Designing an antibody Fv against peptide deformylase

Bacterial peptide deformylase removes the formyl group from newly made proteins. The site considered here spans helices, strands and loops, and mixes hydrophobic side chains with polar and acidic ones.

Target: MMTVLTVLEVPNILLSQTADDVVDFDDSLNDFVTDLFDTMHAYKGIGLAAPQVGVLKRLFVCEYDNNCLVCINPTLEVYGDELESEEGCLSIPNILATVTRYSGVNVSAYDINGDLFTQSFDGMMAVVIQHENDHLNGVLITHDSLKTRYHSG

Starting Fv: VH: EVQLVESGGGLVQPGRSLTLSCGASGFSFYLSGMHWVRQAPGKGLEWVSGITDKSNTIGYADSVKGRFIISRDNAKNSLYLHMRSLTAEDTALYYCAKEVFFLGRLFDGLDYWGQGTLVTVSS VL: QSVLTQPPSVSAAPGQKVAISCSGSTSNSDLEGVSWYQQFPGTAPKLLLYDLIPFFSGIPDRFSGSKSGTSATLGITGLQTGDEAVYFCSTYDDSLKVILFGGGTKLTVL

Computed backbone of the complex, before any changes:
């Protein structure tokens, strides 16, 4: 079954909330992760966090450049240089914001089976992972951005 | 400010090779997908090739596949196009272009373009 | 090889409106995400519209885009002489990993 969820847009208050840990690794979680990927693809995104579809759980999905990732209850350890990244967000469709990111990230998270994994990323994947993890803490790219550029609508 | 400066164009005989370069500044080049787009004199735009930040995904137009090789050197903020077996159909102004970073689509929009470097393939 | 078809030219008077069509298919049929570029003589193209994001370079609201199936349209209202340019549509064919451009439409404001 394919379900495309509604991606919430600012100023929806759910986007500023801190998400709760996932505690049950069951069939409903599997279905939800499938829905997240289907939603991300329908919106042509390369990352999507559960709060963006109104579900305040600590999980996100990413797919970019032959990497497909599900991160449940993630912990990030950033490394490398700070860099400026110009980013868009499915929940803020009209802007690009320049934010500070780290060039690398070590991810410790659970997969869909509840198994812990640890993996390192750099480049675009590191930026995407930091971006999606910020959603789990209610942080959007417009929070303390260095600058923004956008359509005047 | 974002700058893309192409170089390496010129007059070349059919069957020969030429390498184009694009120097980039004013943005995090190593995070950006990059592209070559060409425009024959008086004609429209033709996408030539594109490459992701890590070079793990590379695309070529059918017209150049097997003859052109795109590459990048992230340490030098440089994009390259090695063109082999050139024909008159390759005569064009070649643009270096940066894709929009993280708007949810790979290869979807090209928000900054260089001035182009002219390649003329003529006997 | 997939091709995007645009009319070669359109024209209208200042203050009027015009629509520039872009039609074709990718390997997977429908046009998904369509971008529009504006090119003035002697200059590089400029990204005008980026898919579902109207634009992000200070482009006026009178430029708009729509799409349906194998077709997309750039709409321009309140035409100004400064809008004279060539307009290109573009899409990504994910099956072939290529970007497709339309042939371009020359807009004349009379």
């Amino acid at each position: 079954m394919m379900t495309v969820l509604t991606v919430l847009e600012v100023p929806n208050i759910l986007l500023s909330q801190t998400a709760d840990d996932v505690v049950d690794f069951d069939d409903s979680l599997n279905d939800f992760v499938t829905d997240l990927f289907d939603t991300m693809h329908a919106y042509k995104g390369i990352g999507l966090a559960a709060p963006q579809v109104g579900v305040l759980k600590r999980l996100f999905v990413c797919e970019y450049d032959n990497n497909c990732l599900v991160c449940i209850n993630p912990t990030l350890e950033v490394y490398g240089d700070e860099l400026e990244s110009e980013e868009g967000c499915l929940s803020i469709p009209n802007i690009l914001a320049t934010v500070t990111r780290y060039s690398g990230v070590n991810v410790s998270a659970y997969d869909i089976n509840g198994d812990l994994f640890t993996q390192s990323f750099d480049g675009m994947m590191a930026v995407v992972i930091q971006h999606e993890n910020d959603h789990l803490n209610g942080v959007l790219i417009t929070h303390d951005s260095l600058k923004t550029r956008y359509h005047s609508g | 400010e974002v700058q893309l400066v192409e170089s390496g164009g010129g007059l070349v005989q059919p069957g020969r090779s030429l390498t184009l370069s694009c120097g980039a500044s004013g943005f995090s080049f190593y995070l950006s997908g990059m592209h070559w787009v060409r425009q024959a004199p008086g004609k429209g735009l033709e996408w030539v090739s594109g490459i992701t930040d890590k070079s793990n995904t590379i695309g070529y137009a059918d017209s150049v596949k097997g003859r052109f090789i795109i590459s990048r050197d992230n340490a030098k903020n440089s994009l390259y196009l090695h063109m082999r077996s050139l024909t008159a159909e390759d005569t064009a102004l070649y643009y270096c272009a940066k894709e929009v970073f993280f708007l949810g689509r790979l290869f979807d929009g090209l928000d900054y373009w260089g001035q182009g470097t002219l390649v003329t393939v003529s006997s | 090889q997939s091709v995007l078809t645009q009319p070669p030219s359109v024209s209208a008077a200042p203050g009027q409106k015009v629509a520039i069509s872009c039609s074709g298919s990718t390997s997977n049929s429908d046009l998904e995400g369509v971008s529009w570029y504006q090119q003035f003589p002697g200059t590089a193209p400029k990204l005008l519209l980026y898919d579902l994001i109207p634009f992000f370079s200070g482009i006026p609201d009178r430029f708009s885009g729509s799409k349906s199936g194998t077709s997309a349209t750039l709409g321009i209202t309140g035409l100004q002489t400064g809008d004279e340019a060539v307009y290109f549509c573009s899409t990504y064919d994910d099956s072939l990993k290529v970007i497709l451009f339309g042939g371009g439409t020359k807009l004349t404001v009379l």

The prefixes H: and L: mark the antibody's heavy and light chains, and unprefixed residues belong to the target. Numbering is sequential along each chain. All complexes are computer models, so every binding outcome is a prediction rather than a measurement. Each design is made from, and compared with, the template: the best design so far.

Design 1. H:L31P + H:F101L replaces a leucine lying against Leu83, Gly123 and Val127, and a phenylalanine touching Glu86, Glu87, Met124 and Val127. Predicted binding is essentially unchanged, and the starting Fv remains the template. In a shifted pose, H:Pro31 keeps Leu83 and Gly123, while H:Leu101 contacts Ser85 and Met124 and forms a backbone hydrogen bond with Glu86. Gains and losses appear to balance.

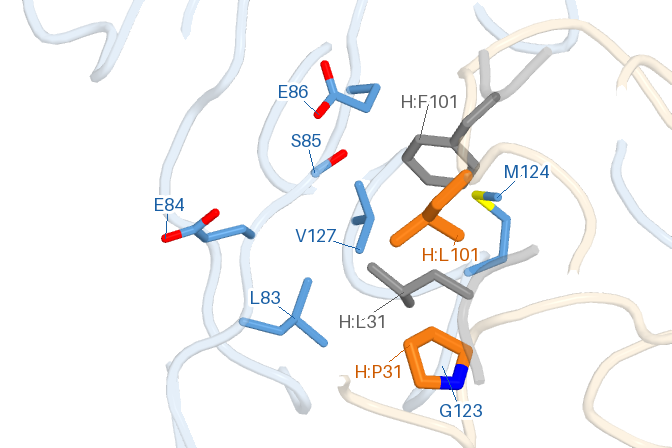
H:L31P + H:F101L near Leu83, Glu86 and Met124, with old side chains gray, new ones orange and target residues blue. Here and below, any dashes link polar atoms that lie close in one sampled model; the text follows the consensus of the predictions, so the two can differ.

Design 2. In H:G104E + L:P54D, the original glycine makes a backbone hydrogen bond with Gly45, and the proline grazes Asn94 and His151. Predicted binding improves, and this becomes the template. H:Glu104 hydrogen-bonds to Gln52, His131, His135 and the Leu90 backbone, while its own backbone pairs with Ile46 and Gly88. L:Asp54 only brushes His151. The glutamate's polar network plausibly outweighs repulsion from nearby Glu132, although neither replacement is tested alone.

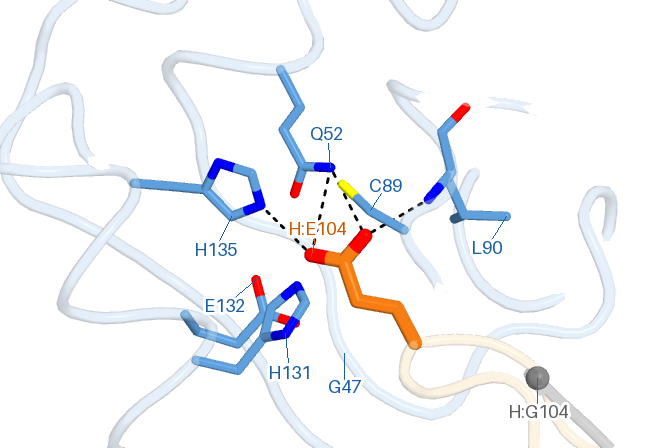
H:G104E among Gln52, Leu90, His131, Glu132 and His135, with the old binder superimposed on the new pose.

Design 3. H:L103I + L:F55R changes a leucine contacting Ile46, Glu87, Val127, Val128 and His131, and a phenylalanine resting on Asn94, Ile95, Leu96 and His151. The pair improves predicted binding and is carried forward. H:Ile103 trades Ile46 for Met124, and L:Arg55 exchanges the ring's contacts for hydrogen bonds to Ser152. Either a better hydrophobic fit or the new polar contacts could be responsible.

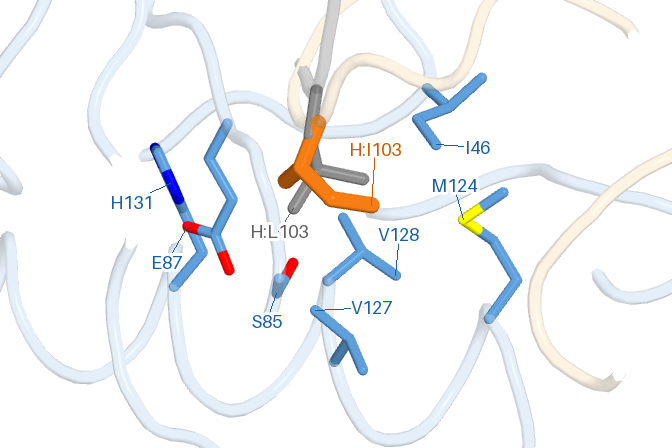
H:L103I beside Ile46, Met124, Val127, Val128 and His131.

Design 4. H:S28K + H:D53I replaces two residues that hydrogen-bond to target backbone, the serine at Glu84 and the aspartate at Met124. Predicted binding is reduced, so the template stands. The pose shifts, leaving H:Lys28 against Leu83 and H:Ile53 against Met124. This packing probably fails to repay the lost hydrogen bonds.

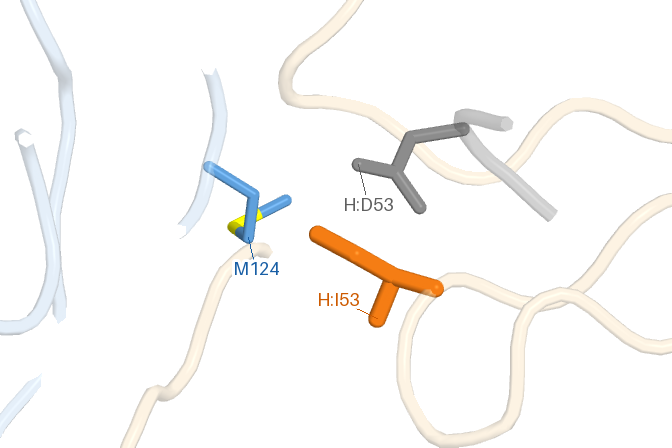
H:D53I beside Met124, with the old binder superimposed on the new pose.

Design 5. H:F102G + L:L52N removes a ring resting on Leu96 and a leucine whose backbone bonds to His151. With predicted binding reduced, neither replacement is kept. H:Gly102 hardly reaches Glu86 and Gly88, and L:Asn52 has no persistent target contact. This design alone cannot show which loss matters.

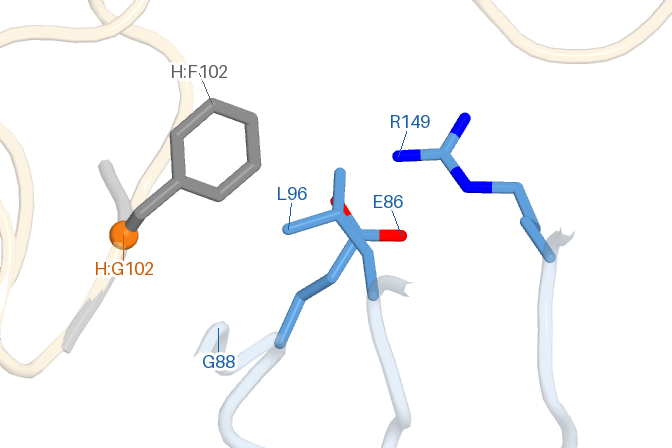
H:F102G with Glu86, Gly88, Leu96 and Arg149.

Design 6. L:D51N + L:I53Y changes an aspartate that forms a salt bridge with Lys44 and an isoleucine skimming His151 and Ser152. Predicted binding is reduced, and the template is retained. Neither new residue holds a target contact, and H:Ile103 and H:Glu104 lose backbone hydrogen bonds. Neutralizing the partner of Lys44 is a plausible cause, though the bulkier tyrosine may also disturb the fit.

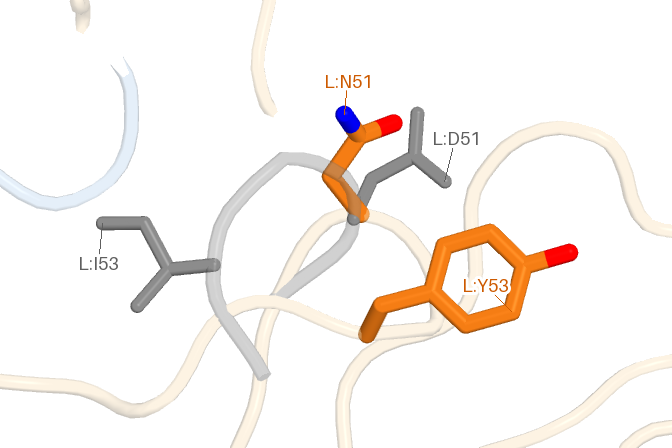
L:D51N + L:I53Y, with the old binder superimposed on the new pose and no target residue near enough to show.

Design 7. H:E104D + L:L52N shortens the glutamate bonded to Gln52, His131 and His135, and replaces the leucine whose backbone bonds to His151. The result is reduced predicted binding, and both are discarded. H:Asp104 keeps Gln52 and His131 but loses His135 and the backbone hydrogen bonds, while L:Asn52 again disengages. Aspartate may be too short for the full network, but L:L52N, shared with design 5, could also explain the decline.

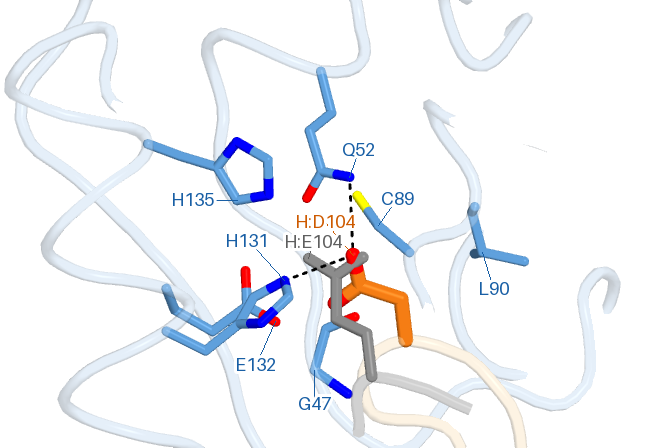
H:E104D among Gln52, Cys89, Leu90, His131 and His135.

Design 8. H:T52A + H:T57N replaces two threonines that hydrogen-bond to Asp65. Predicted binding is reduced, leaving the template in place. H:Ala52 only grazes Tyr64, and H:Asn57 scarcely meets Asp65. Hydroxyl groups are good donors to a carboxylate, so their joint loss probably loosens this part of the interface.

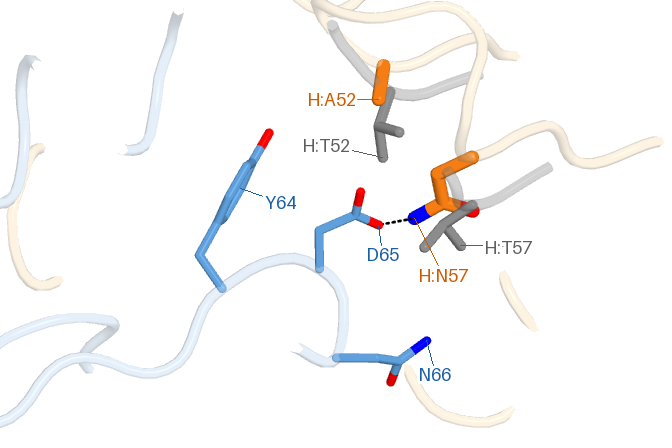
H:T52A + H:T57N beside Tyr64, Asp65 and Asn66.

Design 9. H:T57D changes just one of those threonines, which bonds to Asp65 through both backbone and side chain. Predicted binding is greatly reduced, and the replacement is dropped. H:Asp57 keeps the backbone bond but lies against Asp65 without the side-chain bond. The likely problem is that a negative charge now faces the acid where a donor stood.

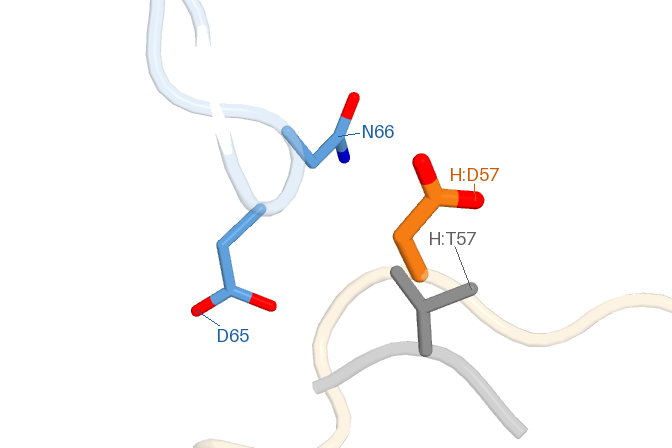
H:T57D beside Asp65 and Asn66.

Design 10. H:K54S replaces a lysine that lies against Asp122 and forms a salt bridge with it. Predicted binding is improved, giving a new template. H:Ser54 hydrogen-bonds to Asp65, while H:Asn56 loses its bond to that residue. H:Asp53 gains a bond to Tyr64, and H:Thr57 one to Asn66. The small hydroxyl side chain seems to seat the loop well enough to outweigh the lost salt bridge.

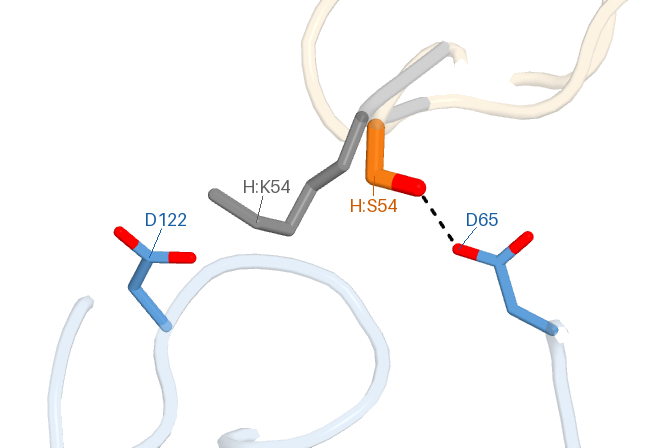
H:K54S with Asp65 and Asp122.

Design 11. H:L31I + H:E99F changes a leucine touching Gly123, Met124 and Val127, and a glutamate with no lasting target contact. Predicted binding improves, and both enter the template. H:Ile31 contacts Leu83, Ser85, Gly123 and Met124, and neighboring H:Tyr30 gains a hydrogen bond to Asp122. Isoleucine's branching may suit this surface better. H:Phe99 does not engage the target, but an indirect contribution remains possible.

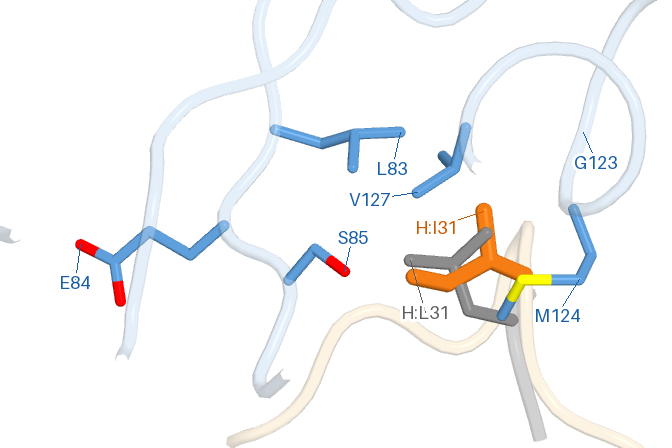
H:L31I among Leu83, Ser85, Gly123, Met124 and Val127.

Design 12. H:V100L + H:L106I alters a valine with no stable target contact and a leucine that touches Ile46 and pairs with the Lys44 backbone. Predicted binding is about the same, so the template stays. H:Leu100 remains unengaged, and H:Ile106 preserves both interactions, consistent with a conservative exchange.

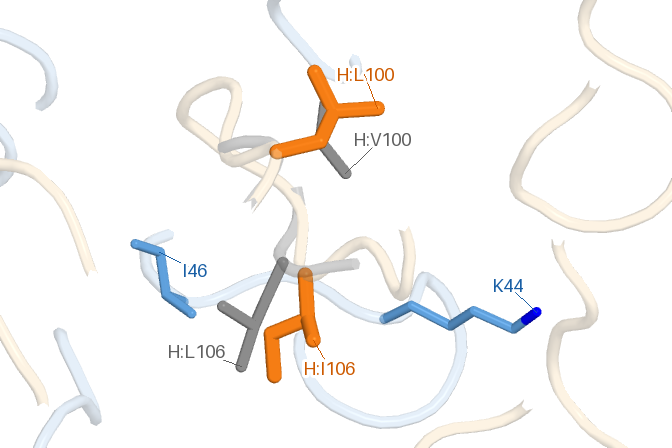
H:V100L + H:L106I, shown with Lys44 and Ile46.

Design 13. H:F102G, now on its own, removes a ring contacting Glu86 and Leu96. Predicted binding is effectively unchanged, and the template keeps phenylalanine. H:Gly102 makes no lasting contact, so the ring appears dispensable here. This points toward L:L52N as the liability in design 5, although the template has since changed.

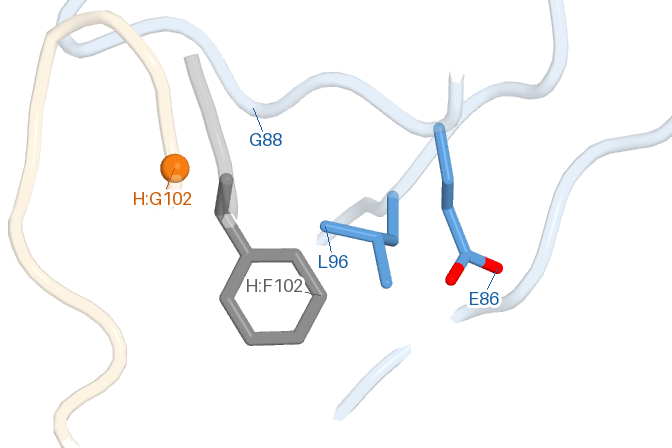
H:F102G with Glu86, Gly88 and Leu96.

Design 14. H:S28R replaces the serine bonded to the Glu84 backbone. It reduces predicted binding and is not kept. H:Arg28 merely brushes Leu83 and Glu84, while H:Tyr30 loses its Asp122 bond and H:Ile31 its Ser85 contact. Together with the lysine in design 4, this suggests that a long basic side chain cannot reproduce serine's close hydrogen bond.

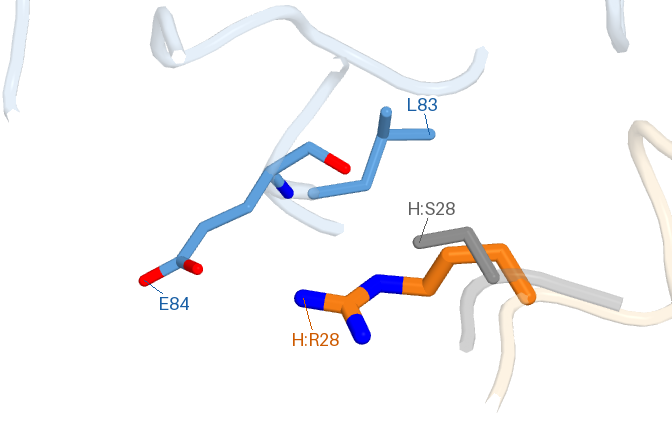
H:S28R beside Leu83 and Glu84.

Design 15. L:Y50E changes a framework tyrosine in marginal contact with His151. Predicted binding is essentially unchanged, and the template is retained. L:Glu50 holds no target contact, while L:Phe56 gains packing against Leu96, Tyr150 and His151. The tyrosine probably contributes little, or the new packing offsets its loss.

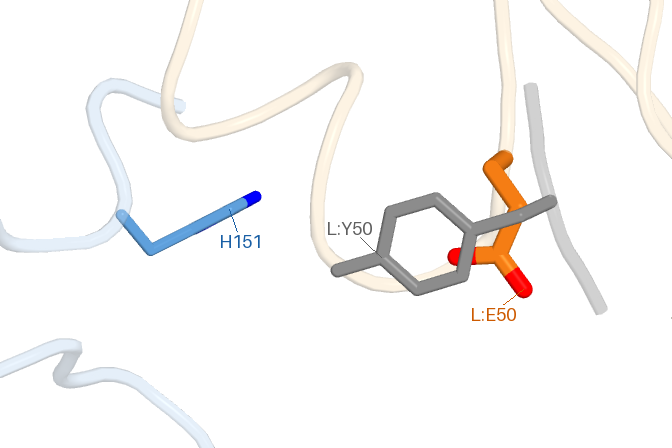
L:Y50E beside His151.

Design 11 is the best overall, with a confidently modeled interface and greatly improved predicted binding relative to the start. It carries H:L31I + H:K54S + H:E99F + H:L103I + H:G104E + L:P54D + L:F55R.

Final Fv: VH: EVQLVESGGGLVQPGRSLTLSCGASGFSFYISGMHWVRQAPGKGLEWVSGITDSSNTIGYADSVKGRFIISRDNAKNSLYLHMRSLTAEDTALYYCAKFVFFIERLFDGLDYWGQGTLVTVSS VL: QSVLTQPPSVSAAPGQKVAISCSGSTSNSDLEGVSWYQQFPGTAPKLLLYDLIDRFSGIPDRFSGSKSGTSATLGITGLQTGDEAVYFCSTYDDSLKVILFGGGTKLTVL

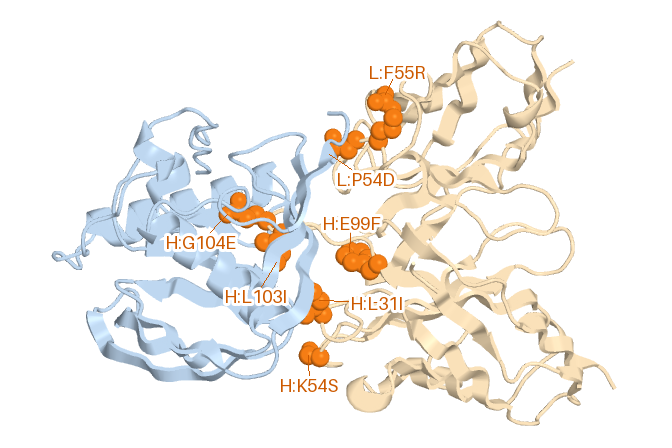
The final complex, with the target pale blue, the binder pale orange and side chains that differ from the start as orange spheres.

For this target, the predictions favor an interface carried mainly by the heavy chain. At its center, a long acidic side chain, H:Glu104, reaches Gln52, His131 and His135, while hydrophobic H:Ile103 lies against Met124, Val127 and Val128. Branched H:Ile31 and aromatic H:Phe101 add packing around Met124, and L:Arg55 bonds to Ser152. The replacements among these all arrive in pairs, so their individual value is inferred. Small hydroxyl side chains are favored at H:52, H:54 and H:57, around Asp65, and at H:28, beside the Glu84 backbone.

The predictions most clearly disfavor an acid at H:57 and a long basic residue at H:28. Paired replacements also caution against shortening H:Glu104, making H:Asp53 hydrophobic, neutralizing L:Asp51 or placing asparagine at L:52. Positions H:100, H:102, H:106 and L:50 appear more tolerant.